# Designing a minibinder against a Nocardia CBS domain-containing protein

The target is a CBS domain-containing protein from Nocardia, or possibly one domain of it.

Target sequence: MTTARDLMRPGAQWISKEQTVTNAARIMAARGLDALVVADENDRMCGIITYRDIVLRCLAANLPPDRTTVGMLCHSGTPRWVDSKADAAEVVETMNTNRVDHLPVVEDRQLIGTIGERDLLPYLDDQQLGAFARAHVSVN

Starting binder: SEMKDKIKNPAKQVIEILKPRIGDKIDEVKEIIEETIELFENPDEDYDKKLEELFKKAKKVSPEAVLIVKIILELMKLEKAAS

Computed backbone of the complex, before any changes:
Amino acid sequence: MTTARDLMRPGAQWISKEQTVTNAARIMAARGLDALVVADENDRMCGIITYRDIVLRCLAANLPPDRTTVGMLCHSGTPRWVDSKADAAEVVETMNTNRVDHLPVVEDRQLIGTIGERDLLPYLDDQQLGAFARAHVSVN
Amino acid sequence: SEMKDKIKNPAKQVIEILKPRIGDKIDEVKEIIEETIELFENPDEDYDKKLEELFKKAKKVSPEAVLIVKIILELMKLEKAAS
């Protein structure tokens, strides 16, 4: 069985919630990353910021990326995560339910990596891909 | 189309972020973007089926193409709601 640990990007690239969206985008581009883990002032995880957040919640919302902080784009509430032994279907369900495209992967109460939609796509069959399409995007 | 003009700059930025991973498939990705816009602008009773076929076509091109289709649809949905 393919698990979140098998599919994840091991480790994490961190960014302070006080950094600008511009800086987040530069780190993503320079390091080939789709997502960064967001740290609060106590160096604890308070969310994940993705290229999708930047495009949809900053650029498309006409916010200036050089004066918008990563913290302003973080979702409020308790961050959701998946266990390292969760299979691909469980990860997809968690993403759909929480309307997120990346999740922290946790083992023994420790962050061990992140998993995003791109990591899952090669392992989805046609039915799972169809469900993915309908759950995240509807025009009517 | 007006929709294509409205999403042009955000869509271009998505392509630039993902471009190193798209590689030689850029022309196929551009075709898929145009098909995505046409599907959104001309929905009919077969929309869900056509959407599934579009995602299957995109997956055959690359994982990045699937992500791009999803983001373009989300952008168009936001622009339509703002109109």

Nothing here is measured at the bench: all structures and outcomes are computed predictions.

1. What does Phe55→Gln/Lys56→Tyr do in the binder's third helix? Result: the modelled interaction gets weaker. In the starting design, Phe55 rests against the target's Leu129, Phe132 and Ala133, while Lys56 touches target Asp126. The new design cannot be placed on the target with confidence, so its contacts are unknown. Polar glutamine is probably a poor substitute for an aromatic ring on this hydrophobic patch, though the tyrosine may also contribute. The starting design remains the running best.

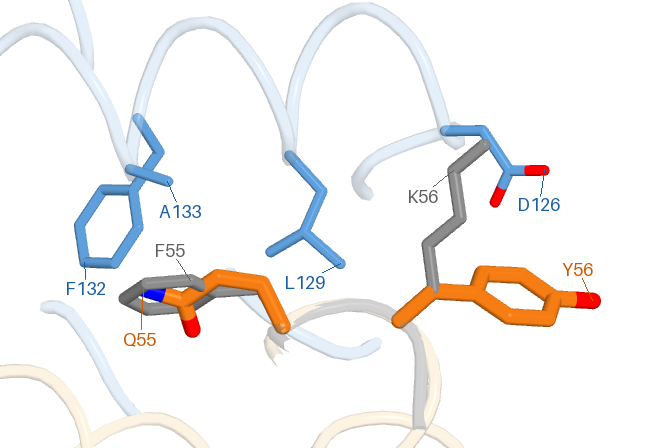
Phe55→Gln/Lys56→Tyr, laid onto the earlier design's pose near target Asp126, Leu129, Phe132 and Ala133, with old side chains gray, new ones orange and target residues blue. In every panel, a dashed line is a polar contact in that particular model; the description keeps to bonds found in a majority of the models.

2. How does Leu18→Met, in the binder's first helix, compare? Result: the predicted effect is neutral, and the change is not kept. Leucine has no consistent contact with the target, whereas the longer, more flexible methionine reaches target Tyr51. Touching that ring is apparently not enough to make a difference.

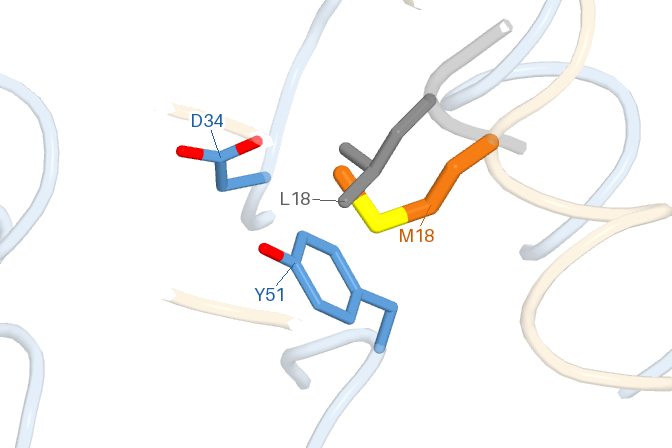
Leu18→Met with target Asp34 and Tyr51.

3. What happens with Lys59→Tyr/Leu67→Ser, in the third and fourth helices? Result: the modelled interaction stays about the same, so the running best stands. Lys59 hydrogen-bonds to the target backbone at Leu121 and Leu124 and touches Leu129, while tyrosine only lies against Leu121. Leu67 contacts target Tyr51 and Arg118; serine gives up Arg118 but hydrogen-bonds to Tyr51 and Glu117. Binder Phe55 also loses touch with Leu129. The gains and losses may cancel.

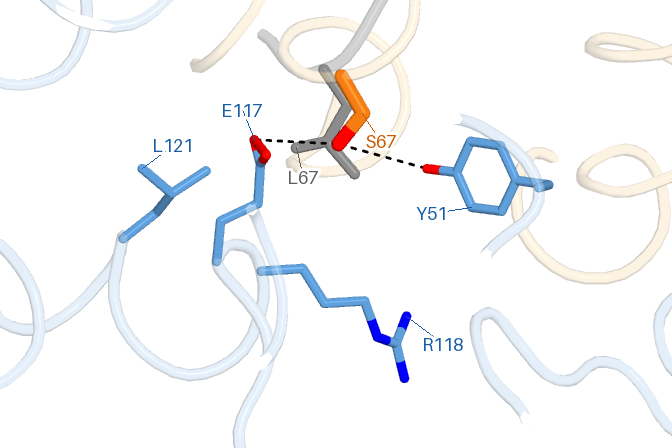
Leu67→Ser among target Tyr51, Glu117, Arg118 and Leu121.

4. What is the effect of Lys70→Asn in the fourth helix? Result: the change is computed to be unfavorable and is dropped. Lys70 forms a salt bridge with target Glu117, hydrogen-bonds to His136 and lies against Phe132, although it also sits near the target's positively charged Arg52. With asparagine, no reliable complex emerges. Lysine's reach and charge seem to be worth more than any repulsion from Arg52 costs.

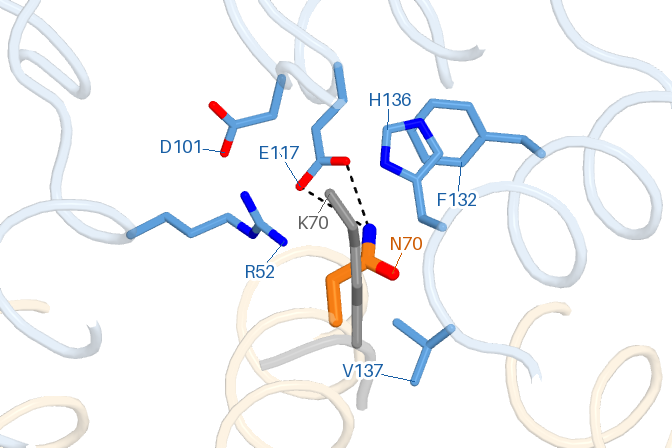
Lys70→Asn with target Arg52, Asp101, Glu117, Phe132, His136 and Val137.

5. How does the binder fare with Leu51→Phe/Glu74→Leu? Result: the predicted effect is negative, and neither change is kept. Leu51, in the third helix, touches target Ala133. Glu74, in the fourth, forms a salt bridge with target Arg52 and contacts Leu56 and Val137. The new design's placement is uncertain. Removing the arginine's charge partner could be responsible, as could crowding Ala133 with a larger ring.

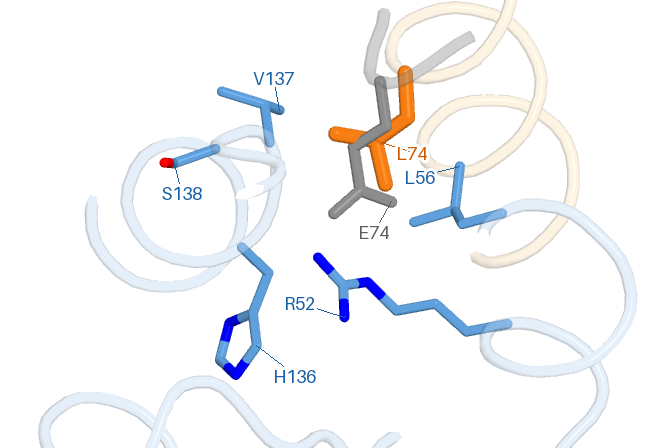
Glu74→Leu near target Arg52, Leu56, His136, Val137 and Ser138.

6. What does Leu67→Thr do on its own? Result: the modelled interaction is essentially unchanged, and leucine stays. Threonine keeps the contact with target Tyr51 and exchanges the one with Arg118 for a hydrogen bond to Glu117. Elsewhere, binder Lys56 gains a salt bridge to target Asp126. These polar gains may just offset the lost packing.

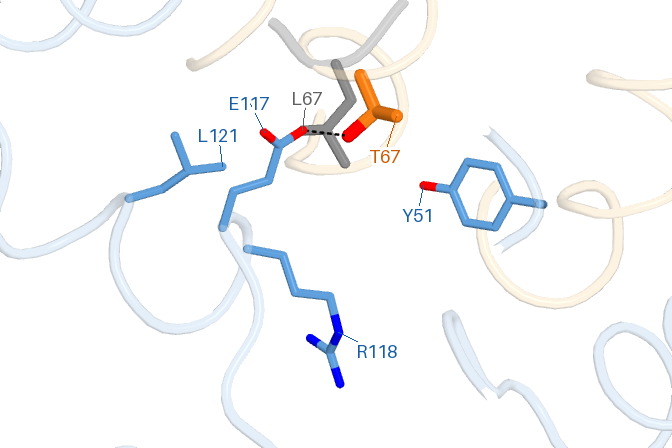
Leu67→Thr with target Tyr51, Glu117, Arg118 and Leu121.

7. What follows from Phe55→Asn/Glu64→Met? Result: the pair is computed to be unfavorable and is set aside. It removes both the ring that covers target Leu129, Phe132 and Ala133 and the fourth-helix carboxylate that pairs with target Arg118. No dependable arrangement of the two proteins is predicted. Together with design 1, this suggests that position 55 needs hydrophobic bulk, although neither design changes it alone.

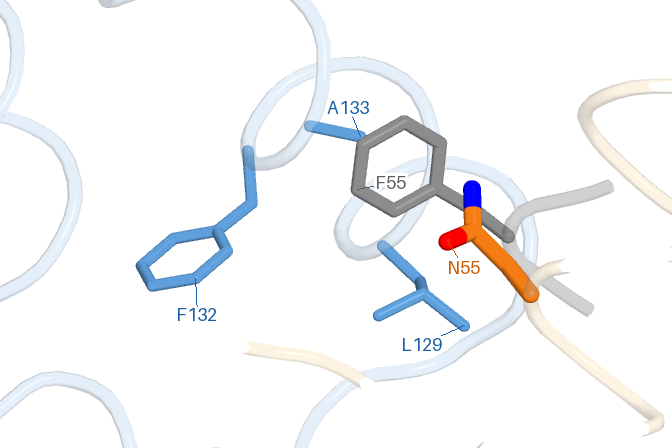
Phe55→Asn beside target Leu129, Phe132 and Ala133.

8. How does Glu52→Tyr/Leu67→Val compare with the running best? Result: the predicted effect is about nil, and the pair is not adopted. In the third helix, Glu52 forms a salt bridge with target Arg134 and touches Gly130. Tyrosine keeps Gly130 but trades the bridge for contact with Asp126 and a hydrogen bond to its backbone. Valine retains target Tyr51 without reaching Arg118, which binder Glu64 now leans against. Binder Lys59 loses its hydrogen bond to target Leu121. The exchange appears to be roughly even.

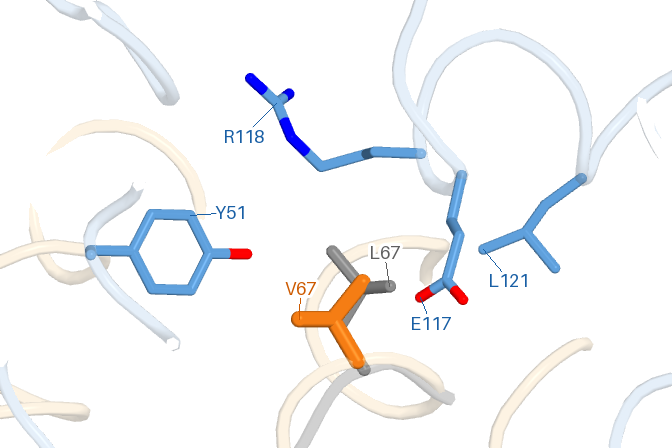
Leu67→Val among target Tyr51, Glu117, Arg118 and Leu121.

9. What happens with Leu18→Gln/Glu64→Asp? Result: the modelled interaction gets much stronger, and this design becomes the running best. Unlike leucine, Gln18 settles against target Tyr51. Asp64 preserves the salt bridge to target Arg118 and also packs against it. In the first helix, binder Pro20 now touches target Gly32, and binder Arg21 rests on Asp34 while coming near the like-charged Arg9. The shorter acid may draw the binder closer, and glutamine may suit partly polar surroundings, but their contributions cannot be separated.

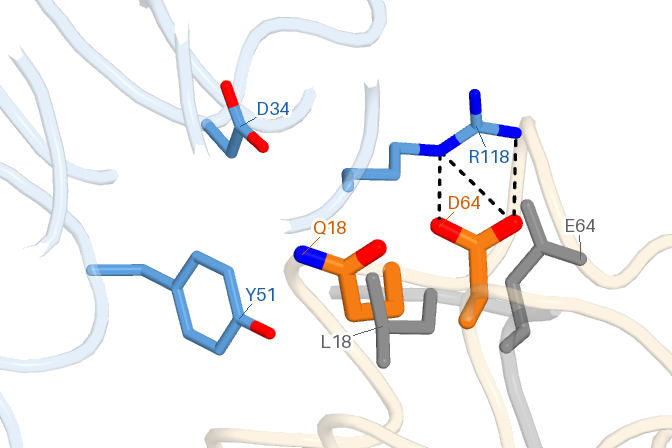
Leu18→Gln/Glu64→Asp with target Asp34, Tyr51 and Arg118.

10. What does Leu73→Ala/Glu74→Asp do in the fourth helix? Result: the predicted effect is negative, so both changes are dropped. Alanine still touches target Val137, and aspartate keeps the salt bridge to target Arg52 and the contact with Leu56. Both side chains are shorter, but their partners are the same, so the contacts do not explain the loss.

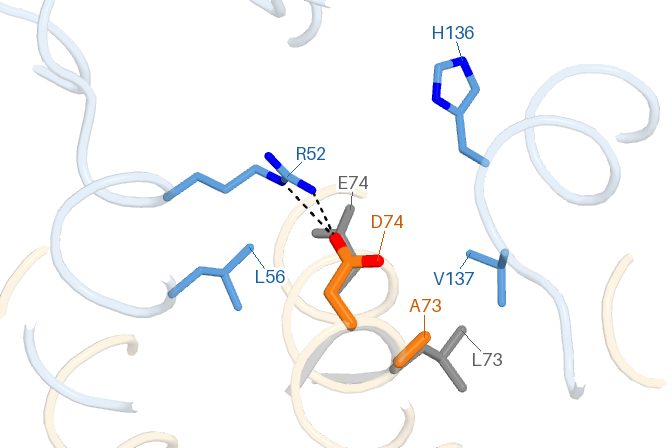
Leu73→Ala/Glu74→Asp near target Arg52, Leu56, His136 and Val137.

11. What is the effect of Leu67→Met? Result: the change is computed to be strongly favorable and joins the running best. Leucine at this stage contacts target Arg118 and Leu121; methionine keeps both and adds Glu117. Across the interface, binder Ile17 meets target Met28, and binder Gln18 touches Asp34 and hydrogen-bonds to the backbone of Leu33. Binder Arg21 loses its packing with target Arg118, as do binder Phe55 and Lys70 with target Val137. The long, unbranched side chain plausibly follows the target surface better and lets the first helix settle.

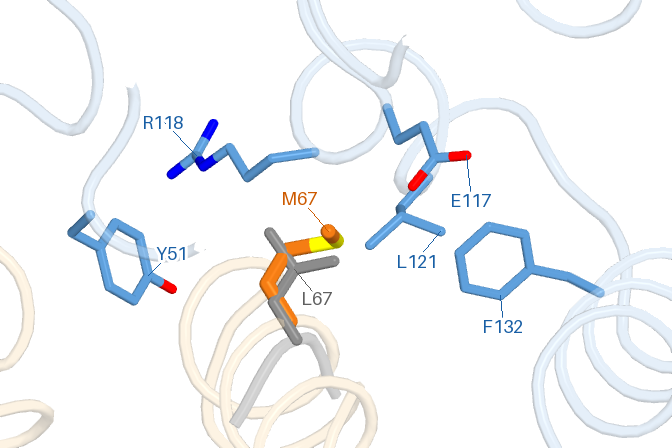
Leu67→Met with target Tyr51, Glu117, Arg118, Leu121 and Phe132.

12. How does Leu78→Ile, toward the binder's C-terminus, fare? Result: the modelled interaction holds about level, and leucine is retained. Both isomers lie against target Leu56, so this contact seems indifferent to where the side chain branches.

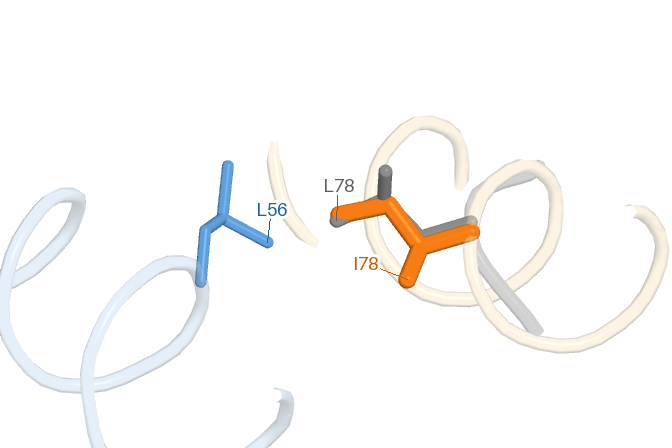
Leu78→Ile beside target Leu56.

13. What follows from Met67→Ser? Result: the modelled interaction gets much weaker, and methionine stays. Serine hydrogen-bonds to target Glu117 but gives up the packing across Glu117, Arg118 and Leu121. Binder Ile17 loses target Ala25 and Met28, and binder Gln18 switches its hydrogen bond from the Leu33 backbone to Tyr51. Binder Lys70 gains a hydrogen bond to target His136 and contact with Val137, apparently too little to compensate. Designs with small residues at position 67 only match leucine, so falling well short of methionine fits the pattern.

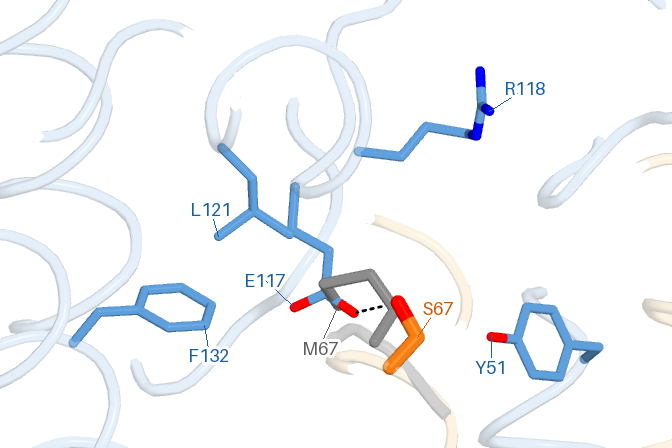
Met67→Ser among target Tyr51, Glu117, Arg118, Leu121 and Phe132.

14. What does Gln18→Trp/Pro20→Val do in the first helix? Result: the predicted effect is strongly negative, and the running best stands. Tryptophan keeps the contact with target Tyr51 but loses Asp34 and the hydrogen bond to the Leu33 backbone. Proline sits against target Ala29 and Gly32, whereas valine only grazes Ala29. Binder Ile17 parts from target Met28 and Tyr51, and binder Arg21 from Leu33, though binder Ile71 gains target Val55. The bulky indole may hold the helix away from the target, but this design does not isolate it.

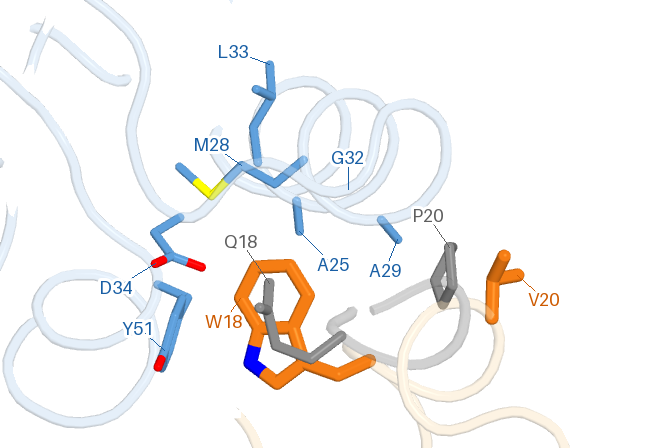
Gln18→Trp/Pro20→Val with target Met28, Ala29, Gly32, Leu33, Asp34 and Tyr51.

15. How does Arg21→Asn/Asp48→Asn compare? Result: the pair is computed to be highly unfavorable and is discarded. Arg21 forms a salt bridge with target Asp34, hydrogen-bonds to the Gly32 backbone and lies along Leu33, despite the target's nearby Arg9 and Arg118. Asp48, in the third helix, has no lasting target contact. The new design yields no trustworthy complex. Losing the arginine is the likelier cause, though an indirect role for Asp48 remains possible.

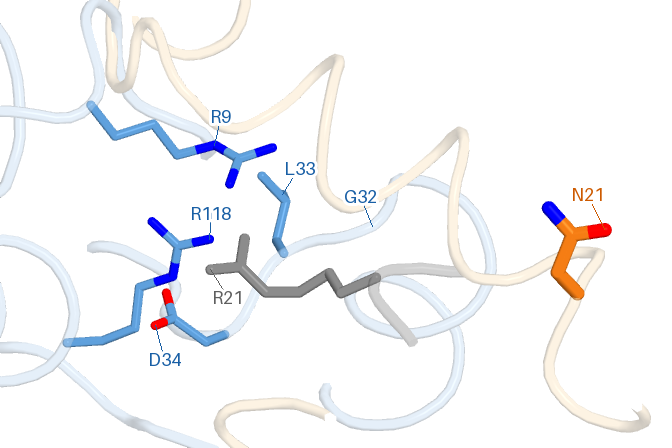
Arg21→Asn, laid onto the earlier design's pose, with target Arg9, Gly32, Leu33, Asp34 and Arg118.

16. What happens with Pro10→Ile/Pro20→Val in the first helix? Result: the modelled interaction gets stronger, and both changes enter the running best. Pro10 touches target Leu59, while isoleucine reaches Val55 as well. Val20 keeps target Gly32 but not Ala29. Binder Lys6 now hydrogen-bonds to target Asn62 and the Ala60 backbone. Some packing is lost: binder Val14 with target Val55, Ile17 with Tyr51, and Asp64 with Arg118. Isoleucine may cover the hydrophobic surface better, and replacing prolines may make the helix more regular. Neither change can be credited alone, but valine's presence here points to tryptophan as the main problem in design 14.

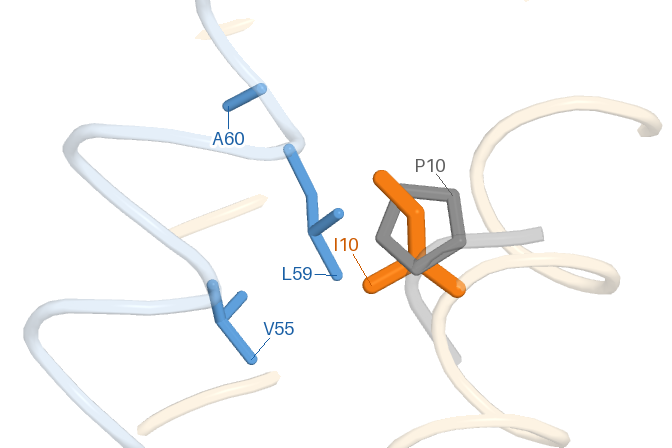
Pro10→Ile near target Val55, Leu59 and Ala60.

Design 16 is the overall best. It carries Pro10→Ile/Leu18→Gln/Pro20→Val/Glu64→Asp/Leu67→Met, its interface is predicted with confidence, and its modelled interaction is much stronger than that of the starting design.

Final binder: SEMKDKIKNIAKQVIEIQKVRIGDKIDEVKEIIEETIELFENPDEDYDKKLEELFKKAKKVSPDAVMIVKIILELMKLEKAAS

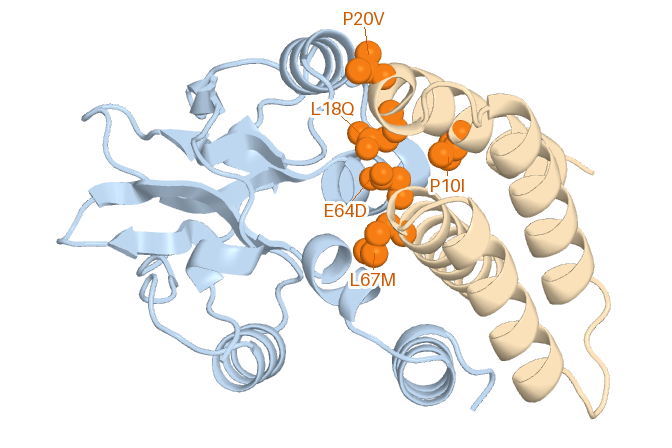
The whole final complex, with the target pale blue, the binder pale orange and the side chains that differ from the start as orange spheres.

For this target, the predictions favor hydrophobic packing supported by well-placed charges. The clearest preference is for long, flexible methionine at binder position 67, against target Glu117, Arg118 and Leu121. The favored design also keeps aromatic Phe55 on the target's Leu129, Phe132 and Ala133, and places aliphatic Ile10 on target Val55 and Leu59, in a first helix with Pro10 and Pro20 replaced.

Among polar residues, the predictions favor binder Lys70 opposite target Glu117, Arg21 opposite Asp34, Asp64 opposite Arg118, and Glu74 opposite Arg52, with binder Gln18 reaching the target backbone at Leu33. Of these, only Lys70 is supported by a change made alone. The predictions argue against shrinking Met67, neutralizing those salt bridges, making position 55 polar, putting a bulky ring at 18, or shortening 73 and 74 together. An added contact or hydrogen bond is not sufficient in itself, since several designs gain one with no predicted benefit.